Our target is a lipocalin-like domain-containing protein from Deinococci. The site we are looking at combines a stretch of strand, several loops and the end of the chain, and our binder is a nanobody.

Here is the target: MRIVWFSVLLLAGLGLAQWQNREALITDFRQVQGVWTIKLDYVEVRDCNRDDCPAGLEISNQNPLLRTFRFTPSTRIFLLKSAGEYFQATPQQLIQGLGGRNFGWSFDKYTPFYIRVNEAKREIIELRQMYLP

And here is the starting nanobody: EVQLVESGGRLVRTGGSLRLSCAASGFTFKINRAGWFRQAPGKEREVVAAINGDGGNTWHADSVKGRFTISRDNAKNTVYLQMNSLKPEDTAVYYCAAYVYSDARNVYYYYWGQGTQVTVSS

Structure prediction before any mutation:
């Protein structure tokens, strides 16, 4: 059960859209001078049918570069409240969840998130907890 | 290579109990978050229970709350499903799925096991 995100880049065929879809681990999340600031470790998620993972997913981290993004007032957070059921969360709830609070379907530092970002502006548009039982 | 192996499925009578196990074999990989799914004939696969890496957080489907309990023993790198008060509608192939990682490879996997049959007779 994987949610497929389609990139806005297809709609902006002349290169005018600034949105990128990524998958990432959250390595840090805090306020810096009053602005919520998130550090992401990009990962690649793909279906895996090789001999070493015959019916699963592979999540690889080939580049350990940490990337820092700022929240804006319109940044959205979606966390799971049950199997496959999302709610829109606050930054405080994201902090609490990273600290171990369970809103119905827990996550931790190993849980990838689907991330929509503006890399040129270093702004995060949306983050969505990946549904992994 | 990582393989998840379920065991413990068998025929039991209504009202009986059964414990399923899920272990990683092959390389020394650590099972992080894991879940149990089931699929009855002609039905879609459904999530039954889930557990996080340290076991502090669990989730159970409403259809099994109070009867099934997911747990883990990290020293044995094993996840369990204790199934009590079994009903005929619990008859299904039960699958383990787990998020696993290897420090040596710096790679994460989400694998399904091959399944174990549970049959609950009247």
């Amino acid at each position: 059960m994987r949610i497929v995100w389609f990139s806005v880049l297809l709609l902006a065929g002349l290169g005018l859209a600034q949105w990128q879809n990524r998958e990432a681990l959250i390595t840090d999340f805090r306020q810096v001078q009053g602005v919520w600031t998130i550090k992401l470790d990009y990962v690649e998620v793909r279906d895996c049918n090789r001999d070493d993972c015959p019916a699963g997913l592979e999540i690889s981290n080939q580049n350990p570069l940490l990337r820092t993004f700022r929240f804006t007032p319109s940044t959205r957070i979606f966390l799971l409240k049950s199997a496959g059921e999302y709610f829109q969360a606050t930054p405080q709830q994201l902090i609490q969840g990273l600290g171990g609070r369970n809103f119905g379907w827990s996550f931790d530092k190993y849980t990838p998130f689907y991330i929509r970002v503006n890399e040129a502006k270093r702004e995060i548009i949306e983050l969505r907890q990946m549904y992994l039982p | 290579e990582v393989q998840l192996v379920e065991s413990g499925g068998r025929l039991v009578r209504t009202g009986g109990s059964l414990r399923l196990s899920c272990a990683a074999s092959g390389f020394t990989f650590k099972i992080n978050r894991a879940g149990w799914f089931r699929q009855a004939p002609g039905k879609e696969r459904e999530v039954v229970a889930a557990i996080n890496g340290d076991g502090g957080n669990t989730w159970h489907a409403d259809s099994v709350k109070g009867r099934f309990t997911i747990s883990r023993d990290n020293a044995k790198n094993t996840v369990y499903l204790q199934m009590n008060s079994l009903k005929p509608e619990d008859t299904a192939v039960y699958y383990c799925a787990a998020y696993v990682y290897s420090d040596a490879r710096n790679v994460y996997y989400y694998y399904w096991g091959q399944g174990t049959q549970v049959t609950v007779s009247s």

Numbering runs sequentially along each chain, without an antibody scheme. The nanobody's CDR3 loop pairs backbone to backbone with the target strand at Leu57 and Ile59, CDR2 lies against target Trp105, and CDR1 reaches target Ser106 and Leu132. All structures and binding effects here are computed, and would need experiments to confirm them. We compare each trial with the baseline, the best design so far.

## Trial 1: Tyr110Leu

Here Tyr110Leu, in CDR3, sharply lowers predicted binding. The tyrosine pairs its backbone with target Leu57 and rests against Leu57, Leu132 and Pro133. With leucine we get no reliable pose, so we cannot tell which contacts suffer.

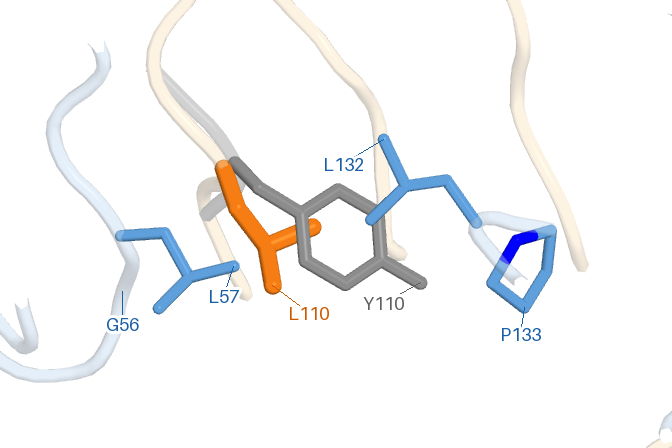
Tyr110Leu is overlaid on the baseline pose, with the old side chain gray, the new one orange, and target residues including Leu57, Leu132 and Pro133 blue. The close-ups each come from a single predicted structure, whose polar contacts are dashed; the discussion ignores those that don't recur across predictions.

## Trial 2: Tyr110Phe

The predicted effect of Tyr110Phe is strongly unfavorable for binding. Phenylalanine keeps the ring and drops only the hydroxyl, yet the nanobody can no longer be placed with confidence. The starting contacts don't explain that sensitivity.

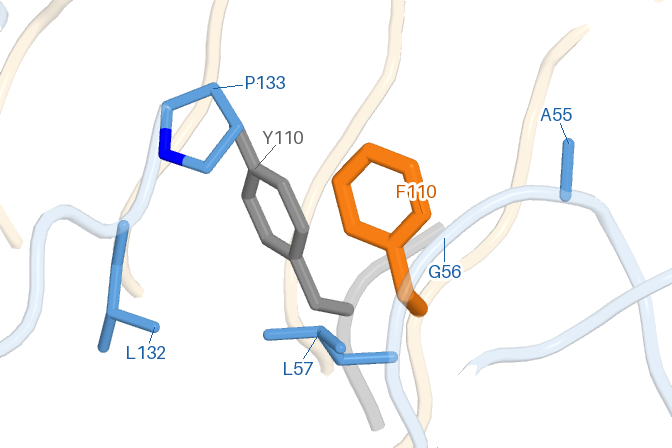
Tyr110Phe is shown beside target Leu57, Leu132 and Pro133.

## Trial 3: Asn57Arg

Carrying Asn57Arg in CDR2, the modelled complex appears far less stable than the baseline. The asparagine hydrogen-bonds to target Asn102 and touches Ser106. Arginine gives no dependable pose, perhaps because a long, charged side chain fits this polar spot poorly.

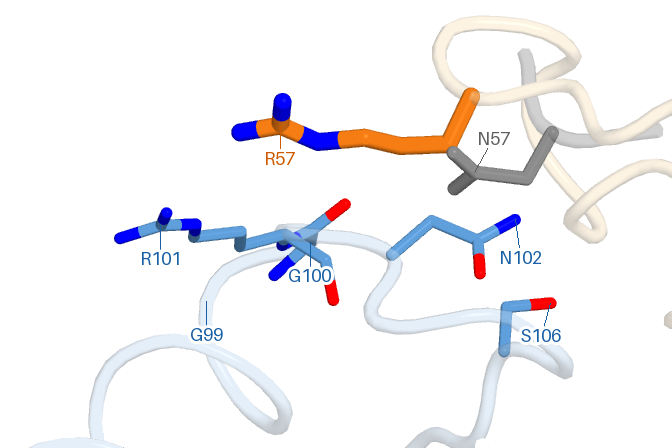
Asn57Arg is shown with target Arg101, Asn102 and Ser106.

## Trial 4: Asn32Ile

Here Asn32Ile, in CDR1, raises predicted binding. The asparagine only grazes target Asp108 and Tyr110, whereas isoleucine settles against that tyrosine. A branched hydrocarbon is plausibly a better partner for the aromatic ring. We carry Ile32 forward.

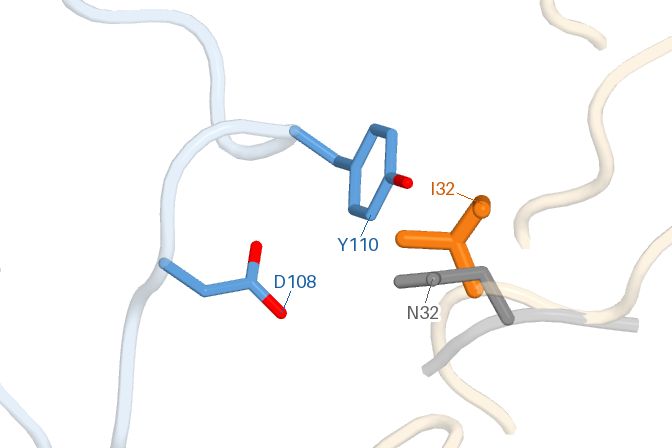
Asn32Ile is shown with target Asp108 and Tyr110.

## Trial 5: Tyr110Leu with Ile32 in place

On the new baseline, Tyr110Leu is again predicted to be strongly unfavorable. The binder's tyrosine now hydrogen-bonds to the backbone of target Pro133 as well as Leu57. Leucine still yields no trustworthy pose, so Ile32 does not compensate.

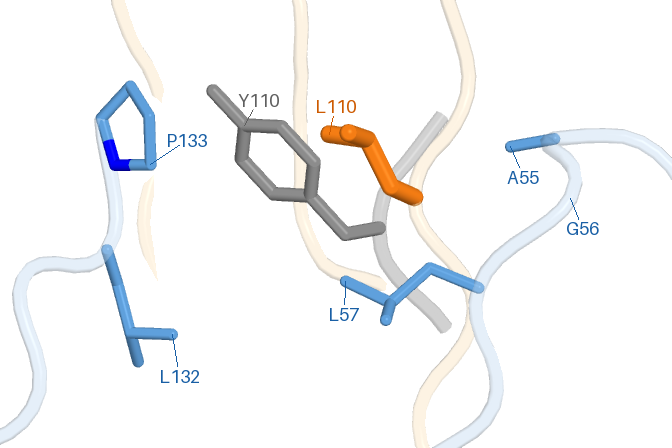
Tyr110Leu is shown near target Leu57, Leu132 and Pro133.

## Trial 6: Tyr110Phe with Ile32 in place

With Tyr110Phe, the modelled complex appears much less stable than the baseline. Phenylalanine keeps the backbone pairing and the packing against target Leu57 and Pro133, but loses the hydrogen bond to Pro133. Farther away, binder Trp59 loses its bond to target Ser82. Both losses may contribute.

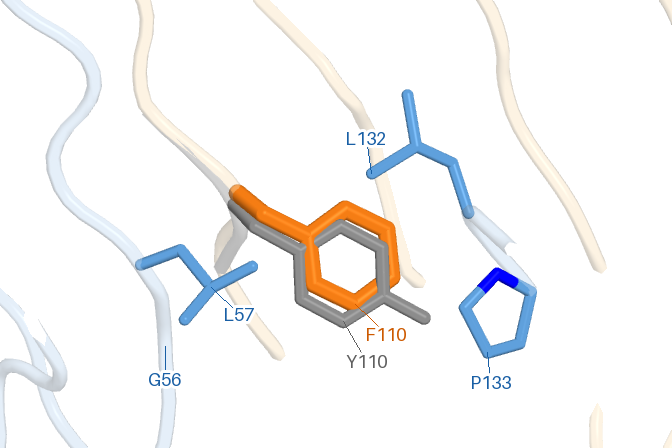
Tyr110Phe is shown with target Gly56, Leu57, Leu132 and Pro133.

## Trial 7: Trp59Asn

Here Trp59Asn, in CDR2, greatly lowers predicted binding. Tryptophan hydrogen-bonds to target Ser82 and lies against Ala83 and Trp105. Asparagine still touches Trp105 and bonds instead to target Asn102 and the Gly104 backbone. Binder Val47 picks up target Ala83 and Trp105, while binder Tyr108 loses target Leu25. New hydrogen bonds apparently cannot replace the broad indole ring.

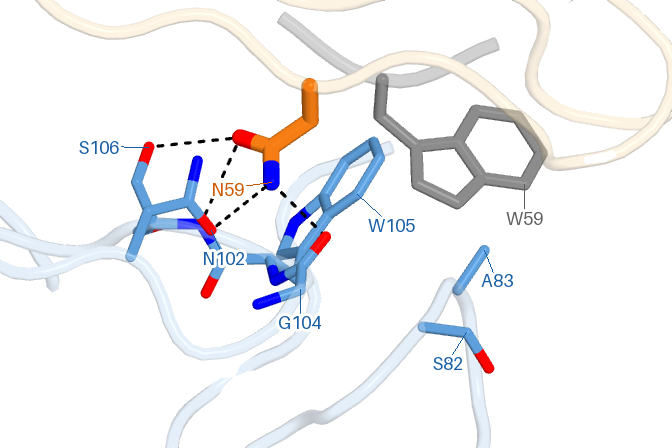
Trp59Asn is shown with target Ser82, Ala83, Asn102, Gly104 and Trp105.

## Trial 8: Ile32Trp

The computed effect of Ile32Trp is highly unfavorable for binding. Isoleucine sits against target Tyr110, but tryptophan leaves us without a reliable pose. That suggests a size limit on a hydrophobic residue here.

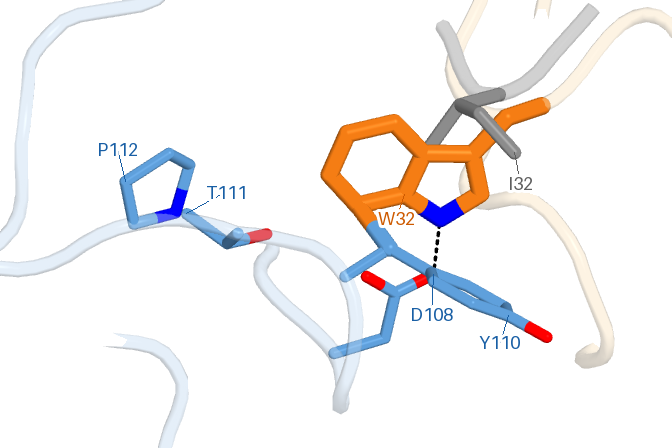
Ile32Trp is shown near target Asp108, Tyr110 and Pro112.

## Trial 9: Tyr110Asn

Carrying Tyr110Asn, the modelled complex appears far less stable than the baseline. No convincing pose emerges. A small polar amide is probably a poor substitute for a ring lying against the nonpolar target residues Leu57 and Pro133.

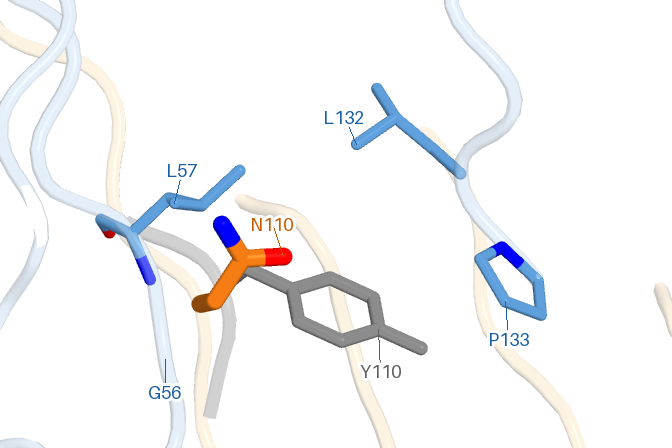
Tyr110Asn is overlaid on the baseline pose beside target Leu57, Leu132 and Pro133.

## Trial 10: Asn52Tyr

Here Asn52Tyr, in CDR2, lowers predicted binding. Asparagine hardly reaches target Ser106, while tyrosine presses against both Trp105 and Ser106. But look at the neighbors: although binder Asn57 gains a hydrogen bond to Ser106, binder Arg33 loses one, along with its Trp105 contact. The new ring seems to compete with the arginine for the same surface.

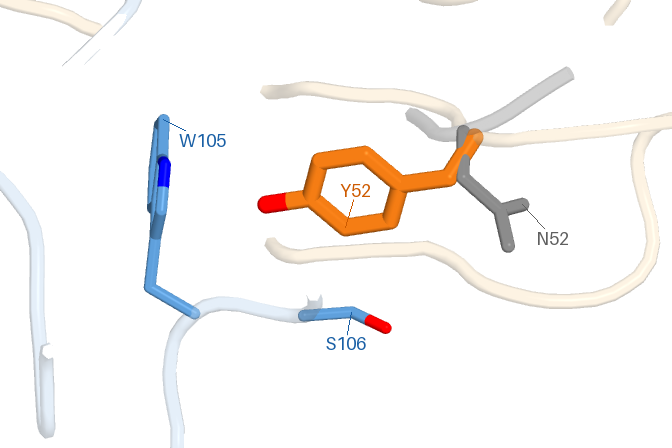
Asn52Tyr is shown with target Trp105 and Ser106.

## Trial 11: Tyr111Phe

The predicted effect of Tyr111Phe, in CDR3, is favorable for binding. Tyrosine hydrogen-bonds to the backbone of target Asp52 and contacts Asp52 and Cys53, whereas phenylalanine merely brushes Ala55. Those local changes don't explain the gain, though binder Tyr110 regains contact with target Leu132, which may help. Phe111 joins the baseline.

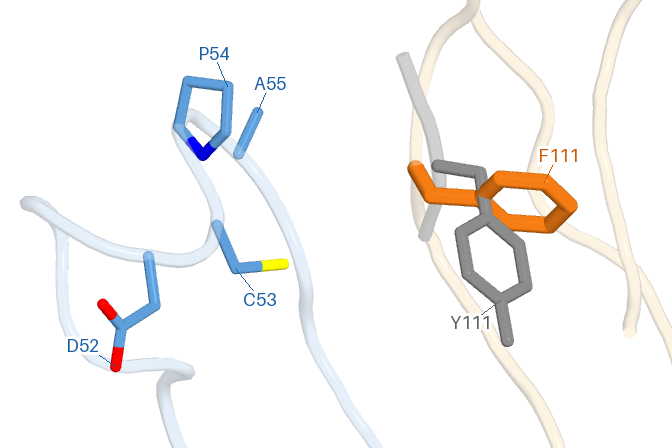
Tyr111Phe is shown beside target Asp52, Cys53, Pro54 and Ala55.

## Trial 12: Ser102Asp, Tyr108Phe and Tyr110Leu

Carrying Ser102Asp, Tyr108Phe and Tyr110Leu, all in CDR3, the modelled complex appears more stable than the baseline. Position 102 has no lasting target contact before or after. Phe108 keeps its backbone bond to target Ile59 and its packing against target Leu25 and Tyr110, but no longer packs against Ile59. Leu110 keeps the backbone bond to target Leu57 and rests on Leu57 and Pro133, giving up Leu132 and the Pro133 hydrogen bond.

Remember that this leucine, alone, fares badly on both earlier baselines. Context evidently matters, but the contacts don't show how, and we cannot credit any single mutation. All three go forward.

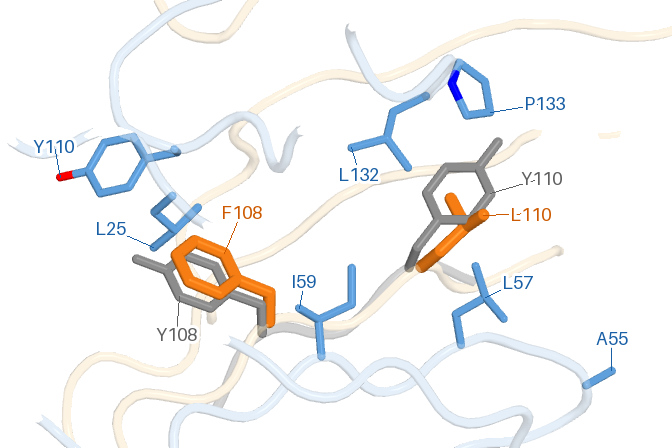
Tyr108Phe and Tyr110Leu are shown with target Leu25, Leu57, Ile59, Tyr110 and Pro133.

## Trial 13: Tyr99Pro

Here Tyr99Pro, in CDR3, sharply lowers predicted binding. The tyrosine nestles among target Ile59, Pro112 and Leu132 and hydrogen-bonds to the backbone of target Tyr110. Proline gives no dependable pose. It probably cannot fill that space, and it may also distort the binder's backbone.

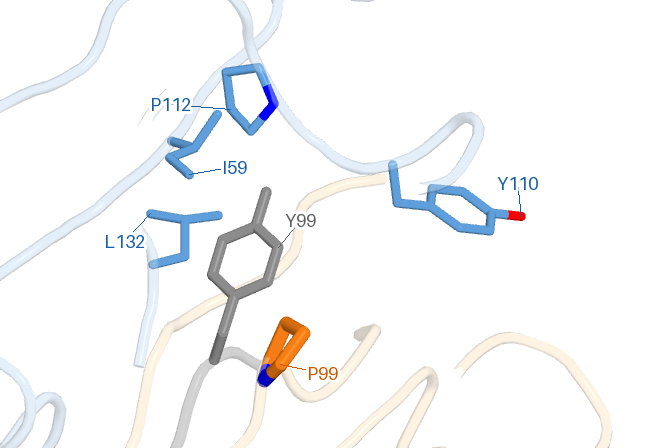
Tyr99Pro is shown with target Ile59, Tyr110, Pro112 and Leu132.

## Trial 14: Asn52Asp, Tyr101Met and Tyr109Gln

Together, Asn52Asp, Tyr101Met and Tyr109Gln are predicted to be strongly unfavorable. Position 52 still only skims target Ser106. In CDR3, Met101 preserves contact with target Tyr110, while Gln109 trades packing against target Cys53 and Glu58 for a hydrogen bond to Glu58.

Elsewhere, binder Arg33 and Trp59 lose their bonds to target Leu132 and Ser82, respectively, and binder Tyr99 leaves target Pro112. This trial alone cannot assign the blame.

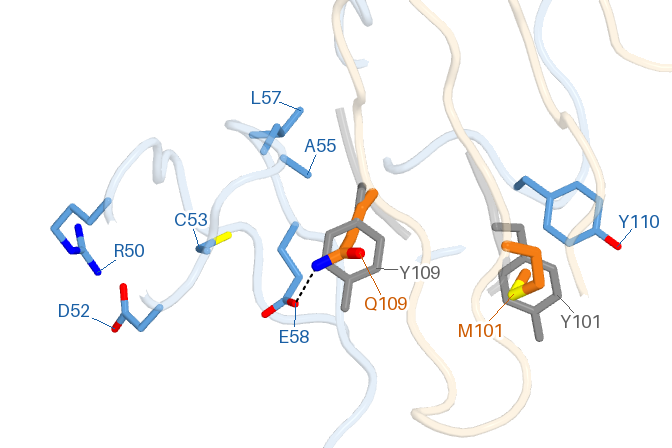
Tyr109Gln and Tyr101Met are shown with target Cys53, Glu58 and Tyr110.

## Trial 15: Tyr109Asn

With Tyr109Asn alone, the modelled complex appears much less stable than the baseline. Like glutamine, asparagine hydrogen-bonds to target Glu58 and gives up the ring's packing. Binder Val107 shifts from target Glu58 to Ser60, and binder Trp59 again loses its bond to target Ser82. We can infer that covering this surface matters more than adding a polar bond.

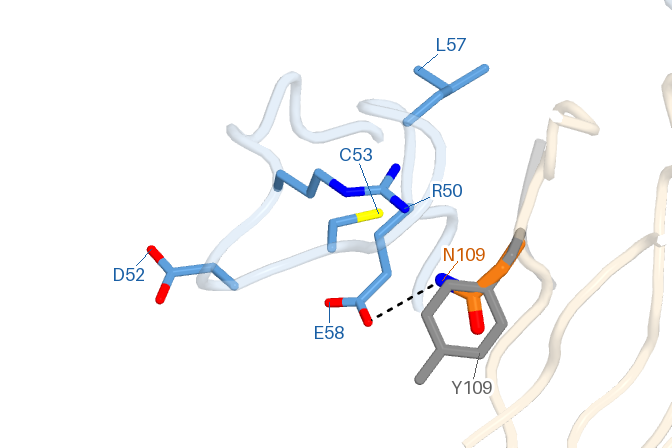
Tyr109Asn is shown near target Cys53, Leu57 and Glu58.

## Trial 16: Asn57Asp, Ala97Met and Tyr99Ile

Here Asn57Asp, Ala97Met and Tyr99Ile together greatly lower predicted binding. There is no reliable pose to inspect. Aspartate adds charge where asparagine bonds to target Asn102, methionine adds bulk where CDR3 meets target Pro133, and isoleucine removes the ring beside target Ile59 and Pro112. Any of these could be responsible.

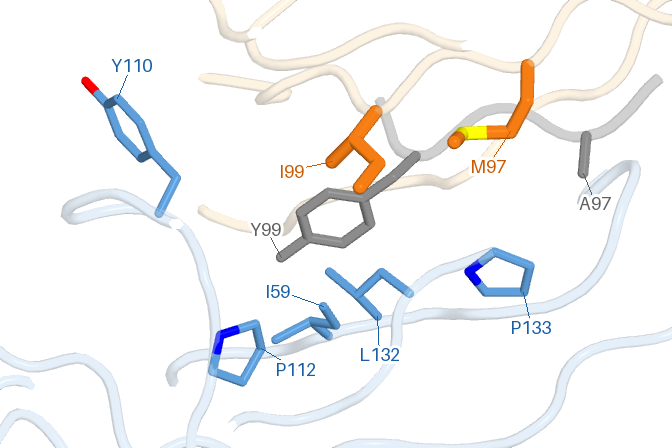
Tyr99Ile and Ala97Met are shown with target Ile59, Pro112, Leu132 and Pro133.

## Trial 17: Gly35Gln

The computed effect of Gly35Gln, in CDR1, is highly unfavorable for binding. Glycine scarcely meets target Pro133, while glutamine rests against it and hydrogen-bonds to target Tyr131. However, the binder's framework Phe37 loses Pro133, and binder Trp59 loses target Ser82 and Ala83. Glycine likely leaves room that these contacts depend on.

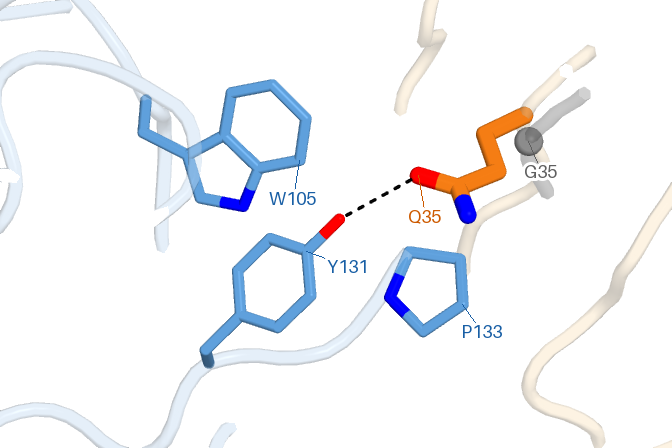
Gly35Gln is shown with target Trp105, Tyr131 and Pro133.

## What this target wants

Our best design comes from trial 12 and carries Asn32Ile, Ser102Asp, Tyr108Phe, Tyr110Leu and Tyr111Phe. It is predicted to bind far better than the start, with a confidently modelled interface.

Here is its sequence: EVQLVESGGRLVRTGGSLRLSCAASGFTFKIIRAGWFRQAPGKEREVVAAINGDGGNTWHADSVKGRFTISRDNAKNTVYLQMNSLKPEDTAVYYCAAYVYDDARNVFYLFWGQGTQVTVSS

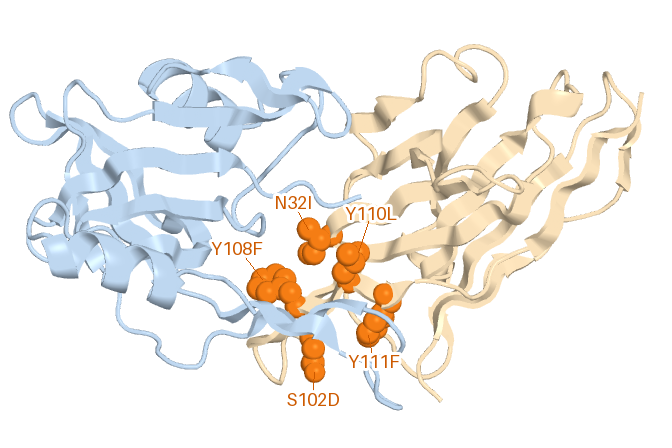
The final complex shows the target in pale blue and the binder in pale orange, with side chains that differ from the start as orange spheres.

The predictions favor a CDR3 that pairs with the target strand through binder positions 108 and 110, with tyrosines at 99 and 109 covering the surface nearby. Outside CDR3, they favor tryptophan at binder position 59, asparagine at 57, and an undisturbed Arg33 bridging target Ser106 and the chain's end.

Binder position 32 does best with a medium-sized hydrophobic residue, and 111 with phenylalanine over tyrosine. Position 110 depends on context: tyrosine beats every single replacement tried, and leucine succeeds only in a design that also has Asp102, Phe108 and Phe111.

Finally, the predictions discourage bulky additions at binder positions 32, 35 and 52, and trading well-packed rings for polar amides. When a mutation makes a new contact, check what the rest of the interface gives up for it.